# Mutating a nanobody against an archaeal nucleotidyltransferase

The target is a nucleotidyltransferase from Nanobdella aerobiophila.

Target sequence: MNDLEIIKKVIYDVANEYNIKIDKIILFGSRARGDYREDSDYDILIITEEKIDYNIINDFWISLFDRLTDILHKDIDLILIDKKDFEKKKIYRGFVYYWAEKEGILIK

Starting nanobody, numbered sequentially along its chain: QVQLVESGGGLVQPRGSLRLSCAASGFSIFFFDMSWYRQAPGKEREMVSTIGKYRDITNYSDSVKGRFTISRDNAKNTVYLHMNSLKPEDTAVYYCNAERGTYNPWGQGTQVTVSS

Every structure and outcome here is a computational prediction, and none is an experimental measurement.

(1) G101D adds an acidic side chain in the binder's CDR3, where the backbone of Gly101 hydrogen-bonds to target Tyr97. Computed binding goes down, so the starting design remains the template, the best design so far and the basis for the next variant. No reliable binding arrangement emerges, and one possible reason is a lack of room for a side chain.

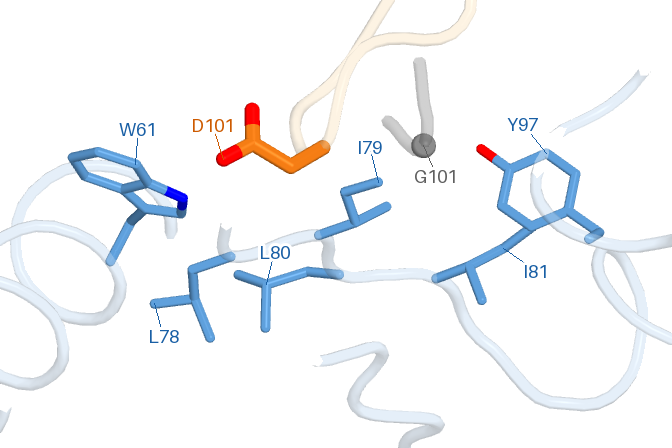
G101D near target Ile79, Leu80 and Tyr97, with the old residue in gray, the new side chain in orange and target residues in blue. Only one of the repeated predictions is pictured each time, with dashes for its possible hydrogen bonds; a bond that most other predictions lack is treated as absent in the text.

(2) G101P replaces the same glycine, the partner of target Tyr97, with a rigid ring. The variant underperforms in silico and cannot be placed on the target with confidence. Proline restricts the backbone and lacks an amide hydrogen, but since aspartate also fails, glycine's small size or flexibility may be what matters.

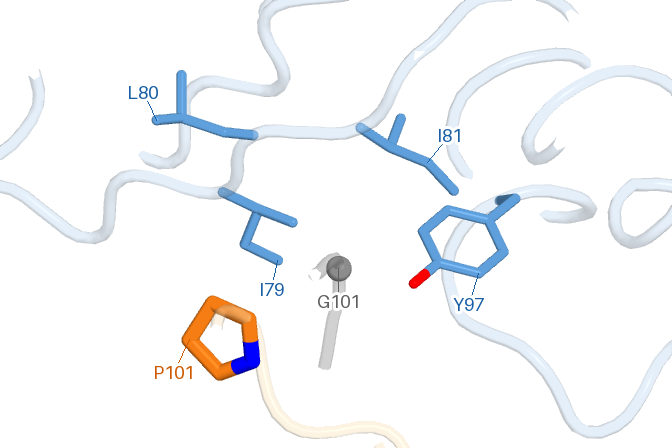
G101P laid onto the template's pose, near target Ile79, Leu80, Ile81 and Tyr97.

(3) D33E lengthens Asp33 in CDR1, which lies against target Gly94, Phe95 and Val96 and hydrogen-bonds to the Val96 backbone. The mutation is predicted to be severely damaging, leaving no dependable pose. The charge is unchanged, so the extra methylene probably carries the carboxylate past its partner.

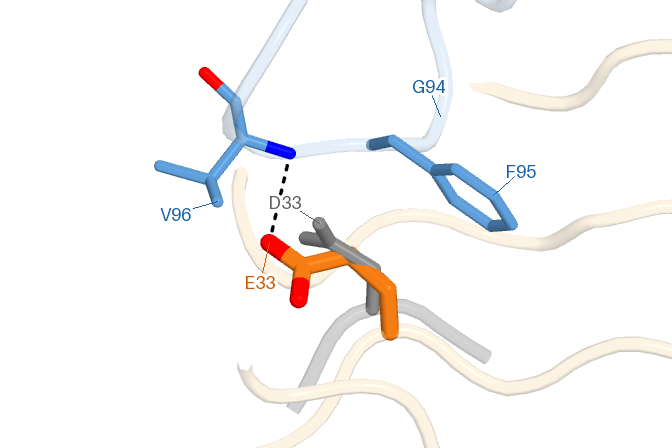
D33E beside target Gly94, Phe95 and Val96.

(4) D33T puts a branched, neutral residue in place of the aspartate that bonds to target Val96. Computed binding drops sharply, and the nanobody's placement becomes uncertain. Threonine's hydroxyl likely cannot reproduce the carboxylate's reach or charge.

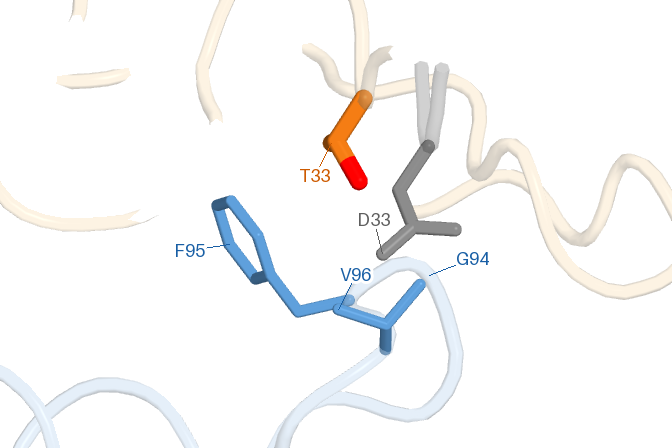
D33T beside target Gly94, Phe95 and Val96.

(5) R100K exchanges one positive residue for another in CDR3, where Arg100 forms a salt bridge with target Asp77 and rests on target Ile79. The mutation is predicted to be tolerated, with little net change, and is not adopted. Lys100 only grazes the target, and the pose shifts. Binder Glu99 loses its hydrogen bond to target Tyr97, while binder Asn59 gains contacts with target Tyr92 and Arg93, which may offset the losses.

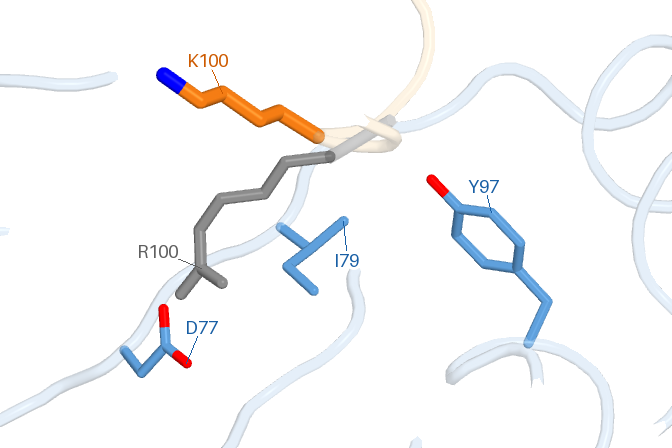
R100K with target Asp77, Ile79 and Tyr97.

(6) D33N removes the charge from the residue bonded to target Val96 while nearly preserving its shape. The variant is a poorer predicted binder, with no well-defined pose. The penalty is smaller than for glutamate or threonine, suggesting that both shape and charge contribute.

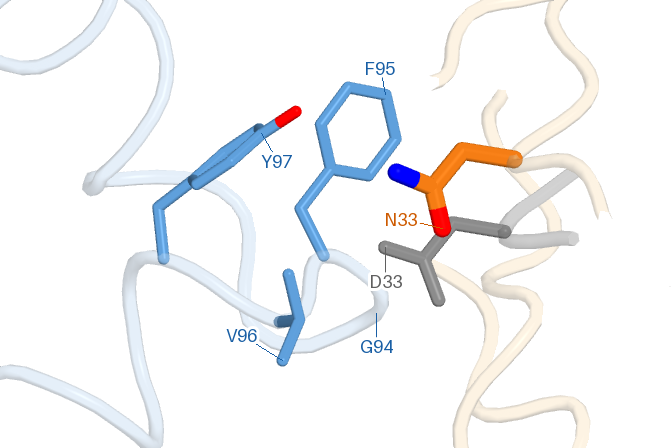
D33N near target Gly94, Phe95, Val96 and Tyr97.

(7) T102Y enlarges Thr102 in CDR3, which touches target Ile57 and Leu80 and shares a backbone hydrogen bond with the latter. Computed binding goes up, and the variant becomes the template. Tyr102 keeps these contacts and adds a hydrogen bond to target Asn58. Its ring plausibly suits the hydrophobic patch while extending a hydroxyl to polar groups beyond it.

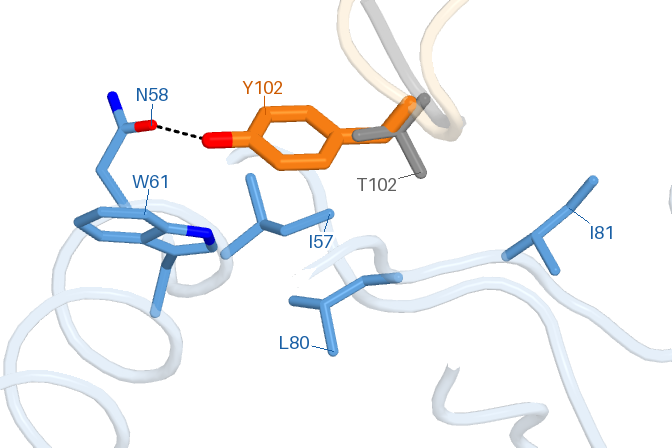
T102Y among target Ile57, Asn58, Trp61 and Leu80.

(8) E99D shortens Glu99 in CDR3. This residue forms a salt bridge with target Lys89, touches target Phe95 and hydrogen-bonds to target Tyr97, but also sits near the target's negative Asp85. The mutation is predicted to stabilize the complex and is carried forward. Asp99 retains the favorable contacts without the close approach to Asp85. Reduced repulsion is a possible reason, although that approach recurs in other models containing Asp99.

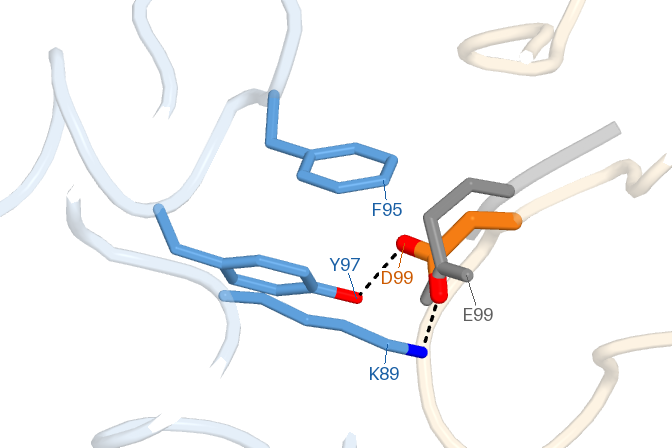
E99D with target Lys89, Phe95 and Tyr97.

(9) D99V substitutes a hydrophobic side chain for the aspartate that engages target Lys89, Phe95 and Tyr97. The variant underperforms badly in silico. Val99 keeps only the Phe95 contact, so the missing salt bridge and hydrogen bond probably account for the decline.

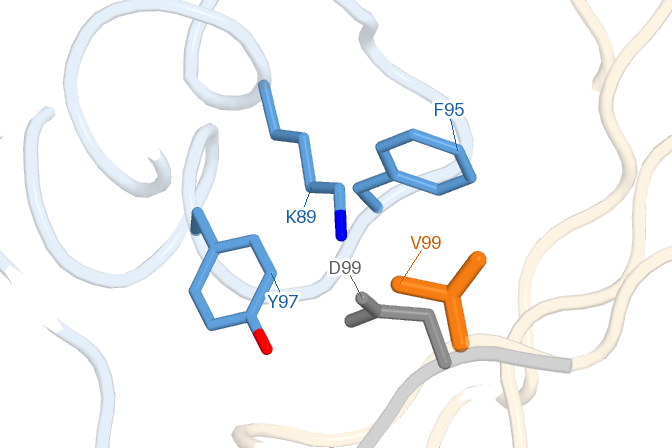
D99V with target Lys89, Phe95 and Tyr97.

(10) N104P alters Asn104 in CDR3, which only brushes target Lys89. The mutation is predicted to destabilize the complex greatly, and no trustworthy pose remains. So light a contact does not explain the loss; proline may instead distort the loop.

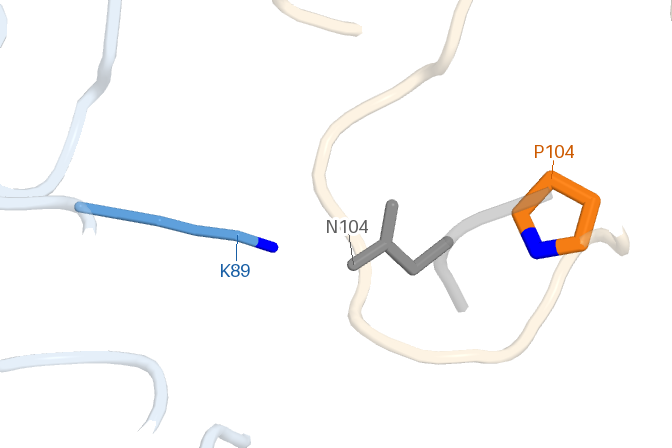
N104P laid onto the template's pose, beside target Lys89.

(11) Y102M places a flexible, nonpolar chain where Tyr102 contacts target Ile57, Trp61 and Leu80 and hydrogen-bonds to target Asn58. Computed binding goes down, and tyrosine stays. Met102 keeps the nonpolar partners and the backbone bond, while the Asn58 bond passes to binder Tyr103. With so much preserved, the difference may lie in the ring's fit or its own hydroxyl.

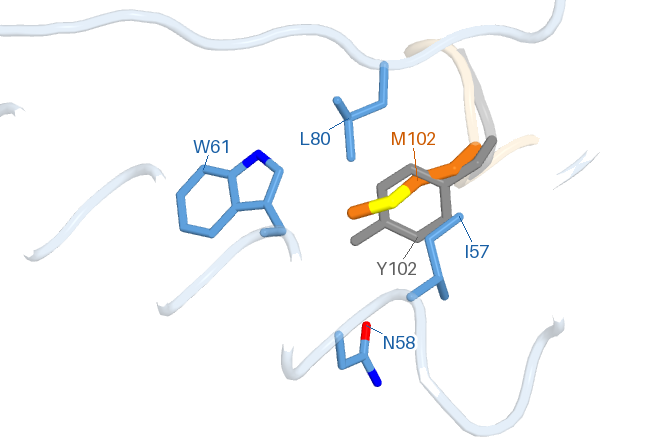
Y102M among target Ile57, Asn58, Trp61 and Leu80.

(12) D33S shrinks Asp33, which in this template touches target Phe95 and bonds to the target's Val96 backbone. The result is a far poorer predicted binder with no settled placement. Serine, like the other replacements, presumably fails to put a charged acceptor at the required distance.

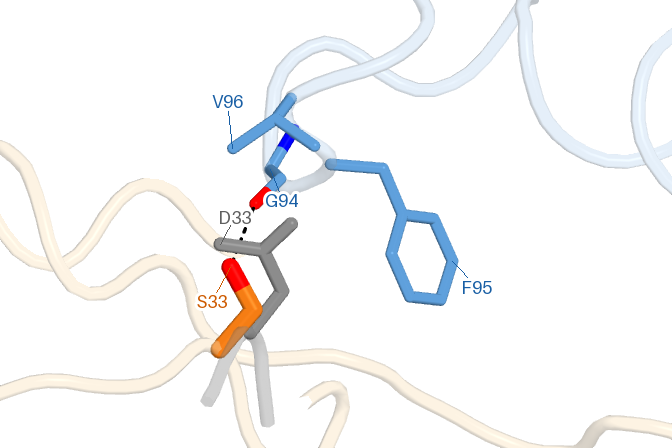
D33S beside target Gly94, Phe95 and Val96.

(13) K53F introduces an aromatic ring in CDR2, where Lys53 has no consistent contact with the target. The variant outperforms the template in silico and replaces it. Phe53 settles against target Ile79 and Val96, and neighboring binder Tyr54 gains contacts with target Phe28, Gly29 and Val96. The added hydrophobic burial appears to outweigh the loss of the bond between binder Tyr102 and target Asn58.

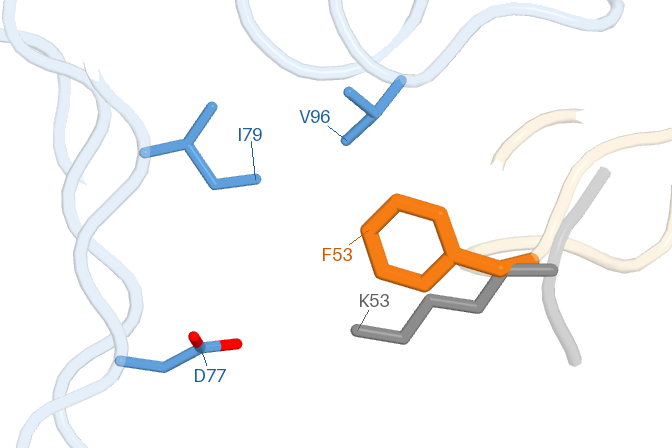
K53F near target Asp77, Ile79 and Val96.

(14) T50Y enlarges Thr50 in CDR2, which lies against target Gly94 and Phe95 and hydrogen-bonds to the Gly94 backbone. Computed binding falls steeply. Tyr50 adds contacts with target Tyr92 and Arg93, but binder Gly52 loses its backbone bond to Gly94, and binder Phe53 leaves target Ile79. The bulky ring may gain its own contacts by pushing its neighbors away from the target.

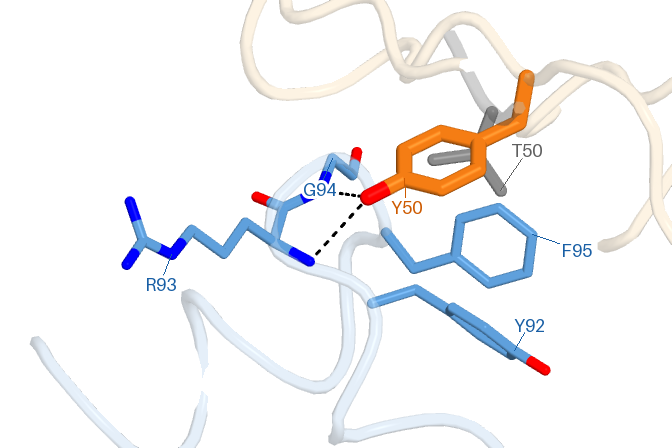
T50Y beside target Tyr92, Arg93, Gly94 and Phe95.

(15) R55E reverses the charge of Arg55 in CDR2, which rests on target Trp99 and forms a salt bridge with target Glu103. The mutation is predicted to be highly damaging. Glu55 makes no lasting contact, and binder Phe53 and Tyr54 lose their hold on target Ile79 and Gly29, respectively. Repulsion from Glu103 likely unsettles this stretch of the loop.

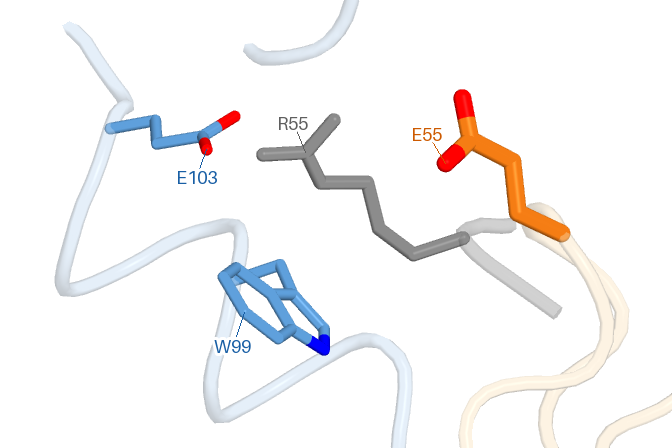
R55E with target Trp99 and Glu103.

(16) I57A trims the binder's Ile57, a CDR2 residue touching target Arg93 and Trp99. The mutation is predicted to be advantageous and is kept. Ala57 retains only the Trp99 contact, while binder Asn59 now meets target Tyr92. A smaller side chain may let the surfaces settle together, but the Asn59 contact also appears with R100K and R55E, so it does not by itself explain the gain.

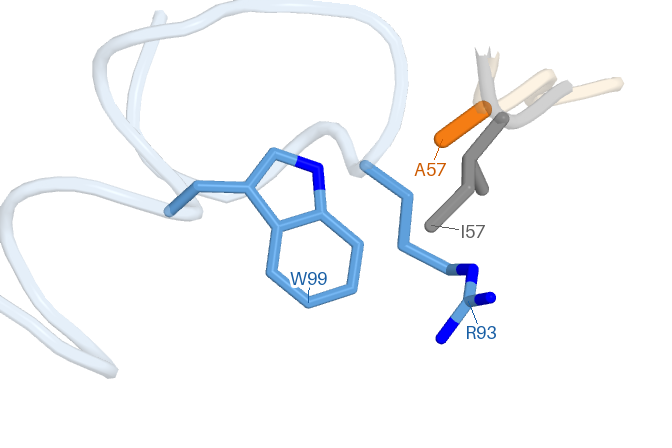
I57A with target Arg93 and Trp99.

The best design overall is K53F+I57A+E99D+T102Y, a far better predicted binder than the starting nanobody, with a confidently modelled interface.

Final sequence: QVQLVESGGGLVQPRGSLRLSCAASGFSIFFFDMSWYRQAPGKEREMVSTIGFYRDATNYSDSVKGRFTISRDNAKNTVYLHMNSLKPEDTAVYYCNADRGYYNPWGQGTQVTVSS

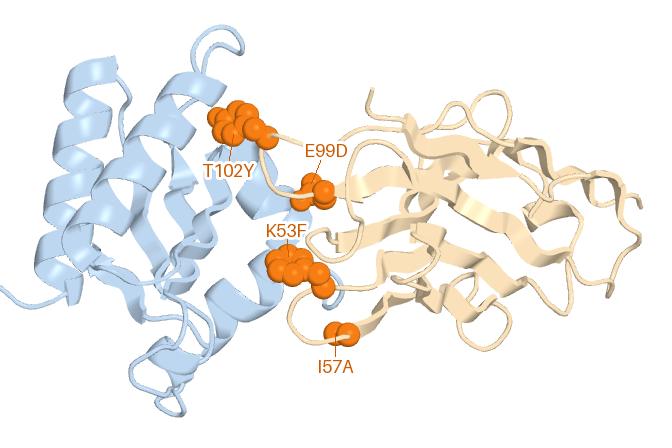
The final complex, with the target in pale blue, the binder in pale orange and the side chains of K53F+I57A+E99D+T102Y as orange spheres.

The predictions favor a binder that fits closely around the target segment from Gly94 to Tyr97 using compact residues. Binder Asp33 bonds to the Val96 backbone, binder Thr50 and Gly52 to Gly94, and binder Gly101 to Tyr97. Complementary charges support this core, with a short acid at binder position 99 facing target Lys89 and an arginine at position 55 facing target Glu103. Binder Arg100 pairs with target Asp77, though lysine is tolerated in the starting design.

Aromatic residues are favored on the adjoining hydrophobic patches. Binder Phe53 covers target Ile79 and Val96, with binder Tyr54 packed alongside. Binder Tyr102 covers target Ile57 and Leu80, and in the final model it hydrogen-bonds to target Thr48 and the backbones of target Glu50 and Ile52. At binder position 57, alanine is preferred to isoleucine. The predictions argue against replacing the binder's Asp33 or Gly101, making position 99 hydrophobic, reversing the charge at 55, adding a bulky ring at 50 or placing proline at 104.